A helical minibinder against a creatinase N-terminal domain

An isoleucine flanked by acidic and polar side chains on one helix marks the binding site on the target, a creatinase N-terminal domain-containing protein from a Clostridiales bacterium. The binder is a 79-residue miniprotein. All structures and binding effects described here come from computation, and none from experiment.

Target sequence: MKTSLGKLLEQIENNDLDINAALVTKPENVAHYSGYNGGNAILFIHSLVRYIIILDESSGLTQGEVQCKHFKVIRLNGSEVIDFLTRLFKKLGVHHIWFEEEQLENYDIIENMFKNVHFIPDNGIISKIPSTLSWTVK

Starting binder sequence: MSEREARREIRRLLRRLVELMNEGDPANNREKREILARLKELFASPPVQRWIARDRVNSRFFFLFTAIMKYAEAYLRRQ

In silico complex, binder last:
Amino acid sequence: MKTSLGKLLEQIENNDLDINAALVTKPENVAHYSGYNGGNAILFIHSLVRYIIILDESSGLTQGEVQCKHFKVIRLNGSEVIDFLTRLFKKLGVHHIWFEEEQLENYDIIENMFKNVHFIPDNGIISKIPSTLSWTVK
Amino acid sequence: MSEREARREIRRLLRRLVELMNEGDPANNREKREILARLKELFASPPVQRWIARDRVNSRFFFLFTAIMKYAEAYLRRQ
Repeated sequence: MKTSLGKLLEQIENNDLDINAALVTKPENVAHYSGYNGGNAILFIHSLVRYIIILDESSGLTQGEVQCKHFKVIRLNGSEVIDFLTRLFKKLGVHHIWFEEEQLENYDIIENMFKNVHFIPDNGIISKIPSTLSWTVK
Repeated sequence: MSEREARREIRRLLRRLVELMNEGDPANNREKREILARLKELFASPPVQRWIARDRVNSRFFFLFTAIMKYAEAYLRRQ
């Protein structure tokens, strides 16, 4: 039986859109894939590396050690995030990345910060792996 | 100011800030500082605070929008 993360990695590796990464931003999906519920975190998912990026200064996150078996924990000051992601996208050759944004008008802001990276609406791919089967248990 | 108006203004200011950061022209640093000051005022305002508290969905925007603002602040401190 494939894990949710394993299924998402298959989609990343086997699409016709040259998408080779996903940026998980909805808190419920961060929790689903990583088990992390502390807020102010996102996931970067690529076939070679998987990071959970946590803001230290803005979250008040001090409760317990983070338990993320499948993700390397990256703790950043908020001022470091843009540079970290820029270097990461360049190093891994990421030019198309799935992104969890429903309001298309916000994509240009993010894309303009990361030159040569196209943020592609995930159209529910990231969310659908928690699938209706789990929440339909009565 | 309504929440809808505040959200629209935040997007407008962030678009302009990103444009100015990409140009990298120190002649516009005063405008960058003015934009950051206005964004901070808007984020502290009651309608935006209610939006943030109500709709945890803004973790996706708040994370990256905050990152953009802090990136610009760090740039300006080095100037």

That isoleucine, target I109, meets binder helices 1 and 4. Mutations are always in the binder, and the residues they contact are the target's. Each variant is made from and compared with the parent sequence, the best design at that point.

The first variant combines R11Y and S59G. R11 lies against I109 and forms a salt bridge with E105, while S59, in helix 3, rests on P27. The pair is predicted to be harmless but no improvement, and the parent stays. Y11 hydrogen-bonds to Q103 and N106, which may offset the lost bridge.

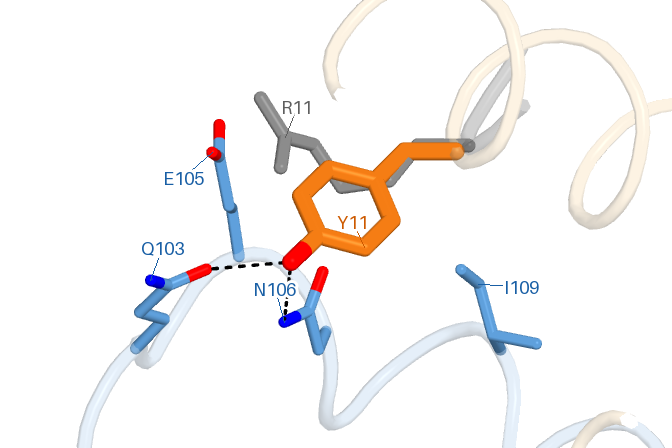
R11Y near target Q103, E105, N106 and I109, with old side chains gray, new ones orange and target residues blue. These views use one predicted model apiece and draw its polar contacts as dashes; the text counts only contacts that most of the models share.

S59W, F61H, F63Y and K70Q replace the serine and three helix 4 residues: F61 on E101 and N106, F63 among N40, A41, I42, L55 and V81, and K70 paired with target E57. The variant is predicted to bind more weakly. H61 and Q70 make hydrogen bonds, but these may not repay the lost salt bridge and V81 contact.

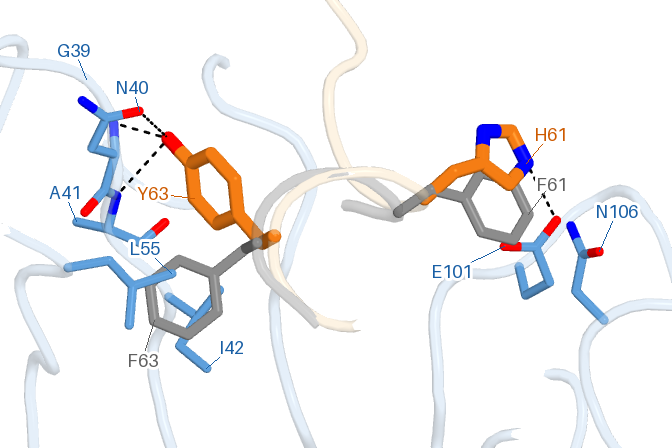
F63Y and F61H with target N40, I42, L55, E101 and N106.

R60K changes a loop residue that pairs with E102 but sits near the like-charged K26, and A67L enlarges a helix 4 alanine touching V81 and I82. Together they are predicted to destabilize the complex. K60 keeps both charge interactions. Binder F63 loses A41 and V81, suggesting that L67 crowds it.

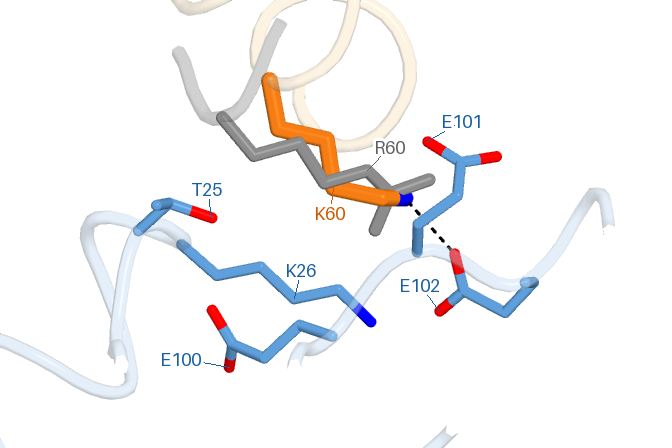
R60K beside target T25, K26 and E102.

N22L, F63W, F65Y and A67W remove a helix 1 hydrogen bond to the N112 backbone and enlarge F63, A67 and F65, which lies on I109. Much weaker binding is predicted. W67 reaches L85, but binder L14 and Y65 lack contact with I109, and binder L64 leaves F99, as though the added bulk props the helices away.

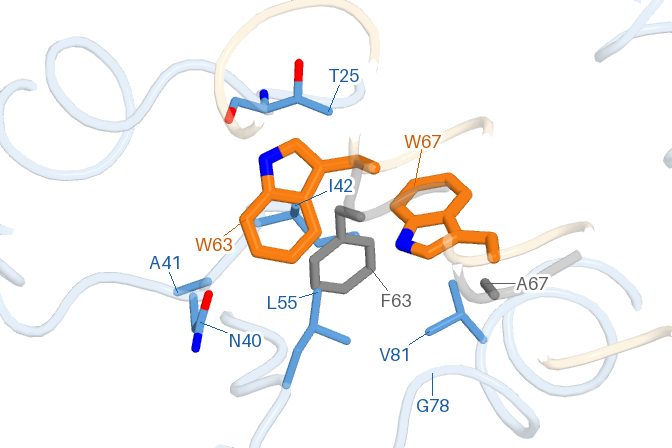
F63W and A67W among target N40, I42, L55 and V81.

N22S, F63R, A67F and I68T alter three of the same positions, plus an isoleucine resting on M113. This set is predicted to be very harmful. No reliable binding mode emerges, so contacts cannot identify the cause.

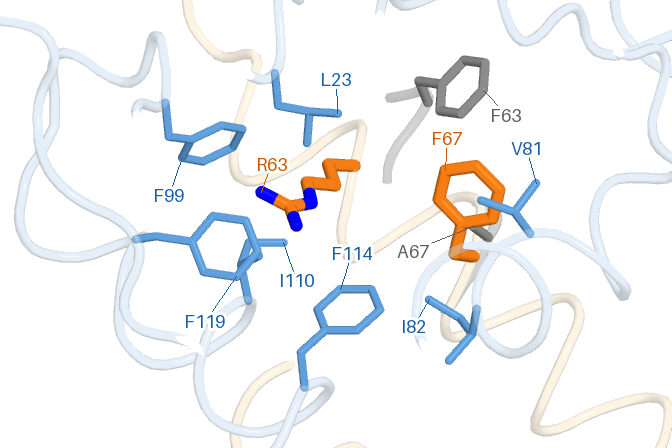
F63R and A67F, overlaid on the parent's pose, near target V81, I82 and F99.

R15F removes a helix 1 arginine that pairs with D108 and hydrogen-bonds to the E105 backbone, while A67R puts a charge where alanine meets V81 and I82. The complex is predicted to be greatly destabilized. Its geometry is uncertain, though both mutations plausibly mismatch the surfaces they face.

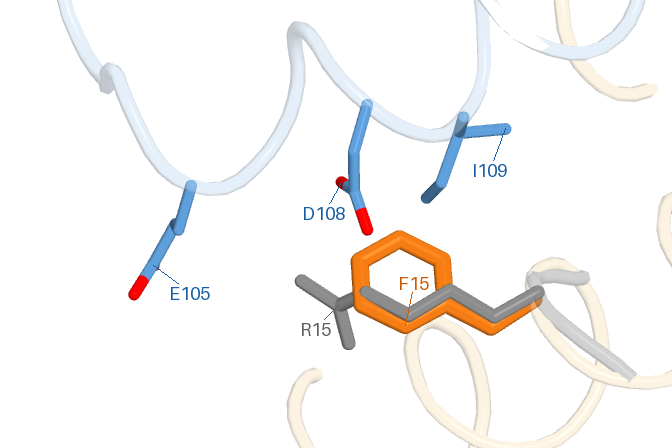
R15F, overlaid on the parent's pose, by target E105, D108 and I109.

R15H, R56Y, A67H and K70R revisit those two positions, along with R56, which grazes P27, and the lysine paired with target E57. The variant is predicted to bind far more weakly. Y56 hydrogen-bonds to E28 and R70 keeps the bridge, but H15 loses the arginine's polar contacts. Binder F63 again leaves A41 and V81, perhaps displaced by H67.

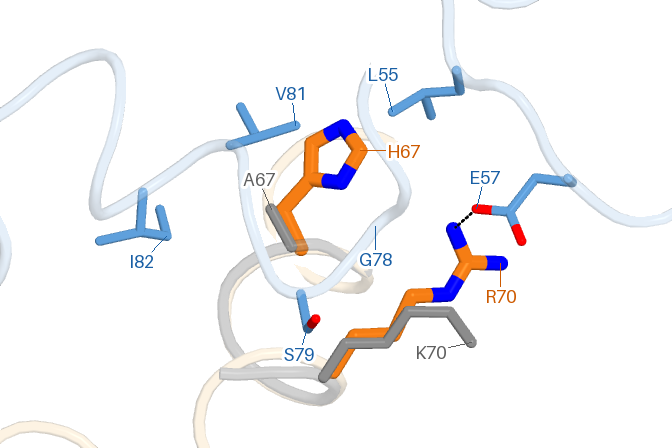
K70R and A67H near target L55, E57, G78 and V81.

S59G, R60G, F61L and F63K rework the stretch entering helix 4, where the old residues touch P27, K26, E101 and the pocket at I42 and L55, respectively. The combination is predicted to stabilize the complex and becomes the parent sequence. K63 hydrogen-bonds to the backbone of T25, G39 and A41 while still lying against I42 and L55. An amine suits backbone carbonyls, and G60 removes a positive charge beside K26, although neither effect is isolated.

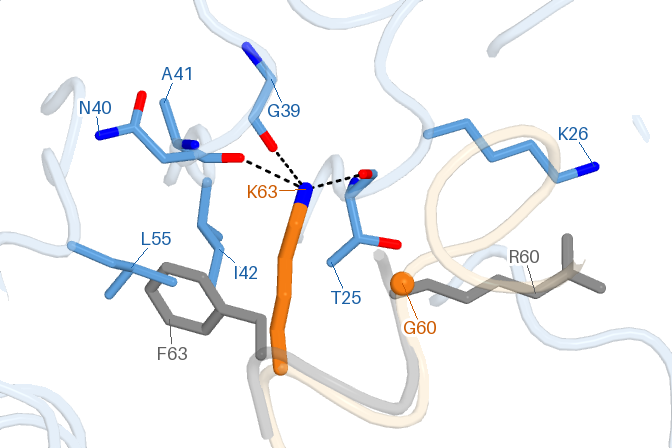
F63K and R60G with target T25, K26, G39, A41, I42 and L55.

R11Y, N58K, K63E and L64F change the arginine on E105, a helix 3 asparagine skimming K26, the new lysine, and a leucine seated on F99 and I110. They are predicted to be strongly harmful. E63 loses the backbone hydrogen bonds and lies near target E57, so repulsion probably contributes. F64 reaches L23 and I42 but leaves F99.

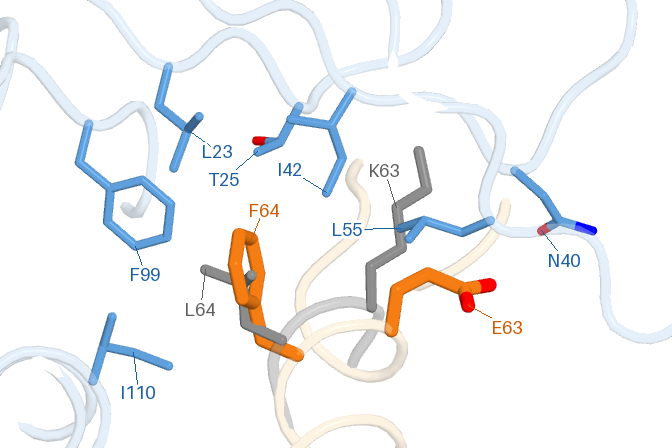
L64F and K63E among target L23, N40, I42, L55 and F99.

Y71I and A74I, late in helix 4, replace a tyrosine covering I82, D83 and M113 and an alanine just reaching S79. Binding is predicted to be far weaker. The binder cannot be placed with confidence; losing the broad aromatic ring is one possible cause.

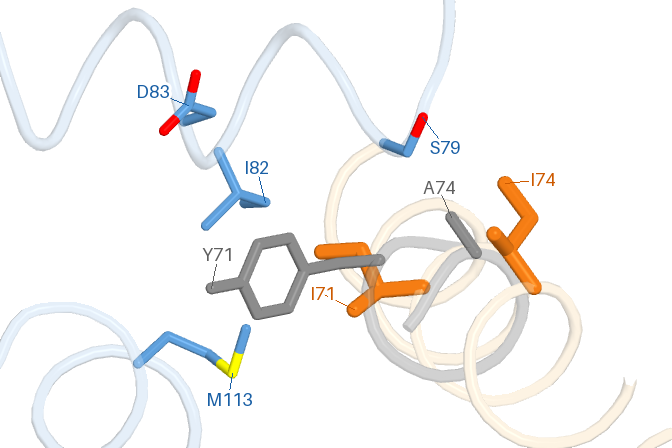
Y71I and A74I by target S79, I82, D83 and M113.

N58K and K70A change the asparagine near K26 and a lysine that, in this parent, lies on G78 and S79 without its earlier salt bridge. The variant is predicted to bind more tightly and is adopted as the parent sequence. A70 keeps both contacts, and K58 only brushes K26 and P27. Binder D55 no longer sits near the like-charged E101, which might help, but the contacts explain little.

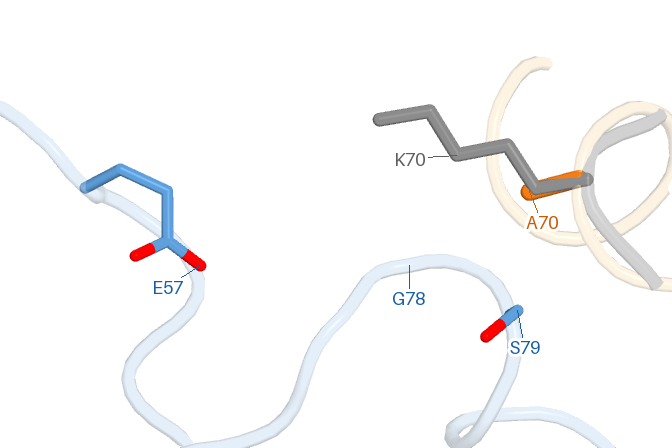
K70A beside target E57, G78 and S79.

R11Y, L14I, M21L and L64F alter two helix 1 residues on I109, a methionine with no lasting target contact, and the leucine on F99 and I110. The predicted effect is destabilizing. F64 reaches further, to L23, L85 and F114, yet Y11 and I14 largely let go of I109, and binder R15 stops lying against D108. The deeper packing may come at the expense of helix 1.

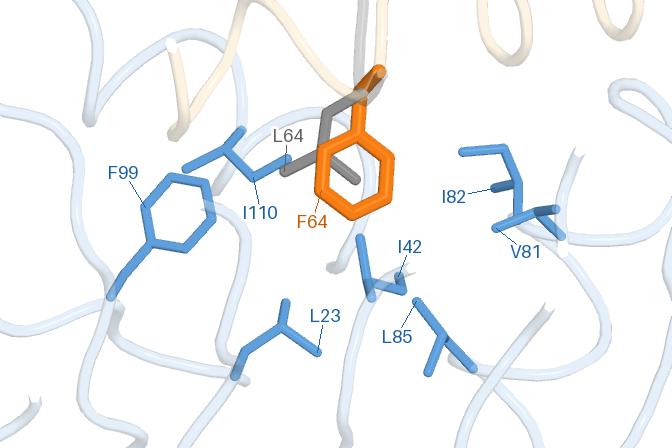
L64F among target L23, I42, L85, F99 and I110.

K63R and F65L replace the backbone-bonded lysine and the ring on I109 and I110. The pair is predicted to destabilize the complex severely. R63 keeps the charge but not the hydrogen bonds, suggesting that the pocket needs lysine's compact tip. L65 loses I109, and binder R15 no longer bonds to E105.

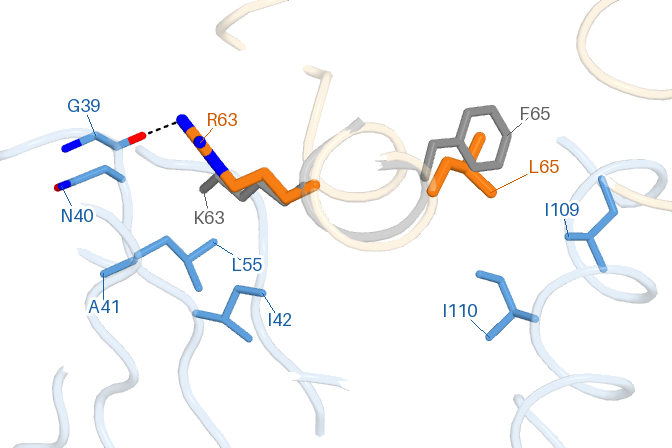
K63R and F65L with target G39, A41, L55, I109 and I110.

N22I, V57T, K58R and F65A change the asparagine bonded to N112, two helix 3 residues grazing P27, and the same ring. Weaker binding is predicted. I22 cannot donate the hydrogen bond, A65 makes no steady contact, and binder L14 leaves I109. These losses probably outweigh new backbone hydrogen bonds from binder G60 and L61.

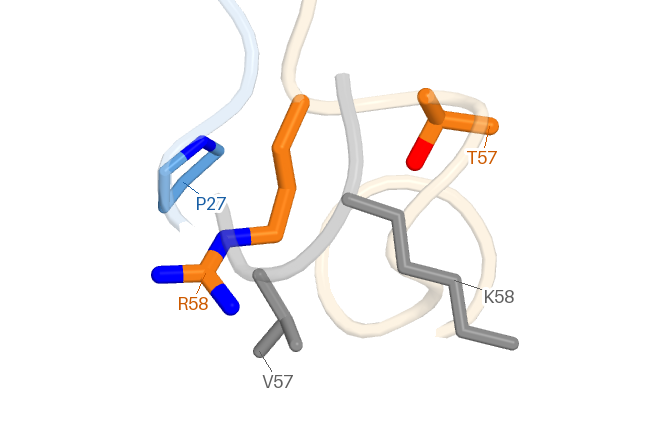
K58R and V57T near target P27, with the old binder overlaid on the new pose.

K63I and F65I put branched side chains in place of the pocket lysine and the ring on I109 and I110. They are predicted to be harmful. I63 contacts the pocket but cannot hydrogen-bond through its side chain, and I65 only skims N106, so either could be responsible.

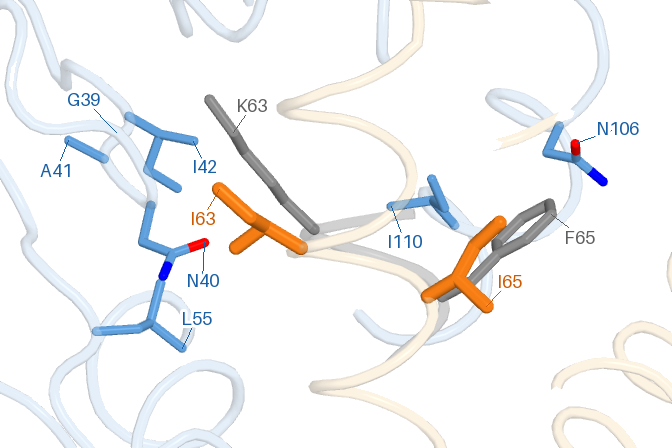
K63I and F65I with target G39, A41, I42, N106 and I110.

V18Y, K63W, A67N and Y71T replace a helix 1 valine on N112 and M113, the pocket lysine, the alanine on V81 and the tyrosine over I82. The prediction is for much weaker binding. No dependable structure results, and the loss cannot be assigned to one mutation.

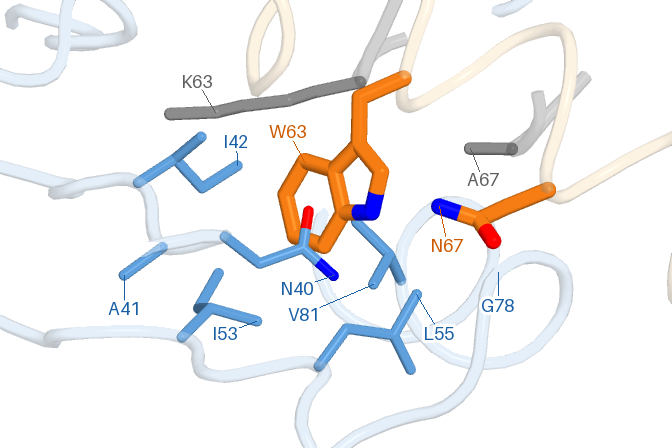
K63W and A67N near target N40, I42, L55 and V81.

V57E and A70K change the binder valine skimming P27 and the alanine on G78 and S79. They are predicted to leave binding about the same, and the parent is retained. Contacts are essentially unchanged, which cautions against crediting K70A alone for the earlier gain.

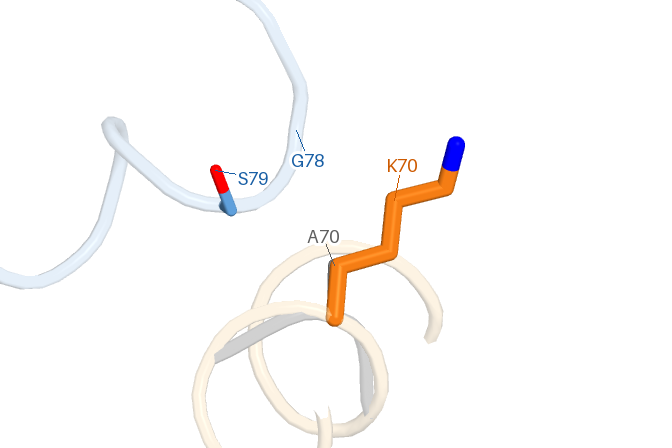
A70K beside target G78 and S79.

The best design carries N58K, S59G, R60G, F61L, F63K and K70A. It is predicted to bind far more tightly than the starting design, with a confidently modelled interface.

Final binder sequence: MSEREARREIRRLLRRLVELMNEGDPANNREKREILARLKELFASPPVQRWIARDRVKGGLFKLFTAIMAYAEAYLRRQ

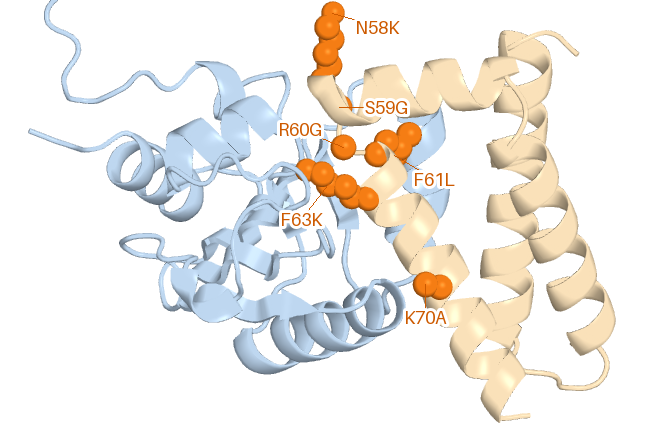
The final complex, with the target pale blue, the binder pale orange and the mutated side chains as orange spheres.

The predictions favor a binder that pairs hydrophobic packing with well-placed polar groups, though no mutation is tested alone. Binder position 63 appears best served by lysine, bonded to the target backbone at T25, G39 and A41. Glycines at binder positions 59 and 60 accompany it, with G59 bonding backbone to backbone with K26. Binder L14, V18, L64, F65, I68 and Y71 cover the nonpolar surface of target I82, F99, I109, I110 and M113. At its edge, binder R11 and R15 meet the acidic E105 and D108, and binder N22 bonds to the N112 backbone. Binder positions 11, 57 and 70 seem more tolerant.

The predictions disfavor variants with anything larger than alanine at binder position 67, phenylalanine at 64, or replacement of binder R15, N22, K63, F65 or Y71. Extra contacts at one position appear to be of little use when others loosen in exchange.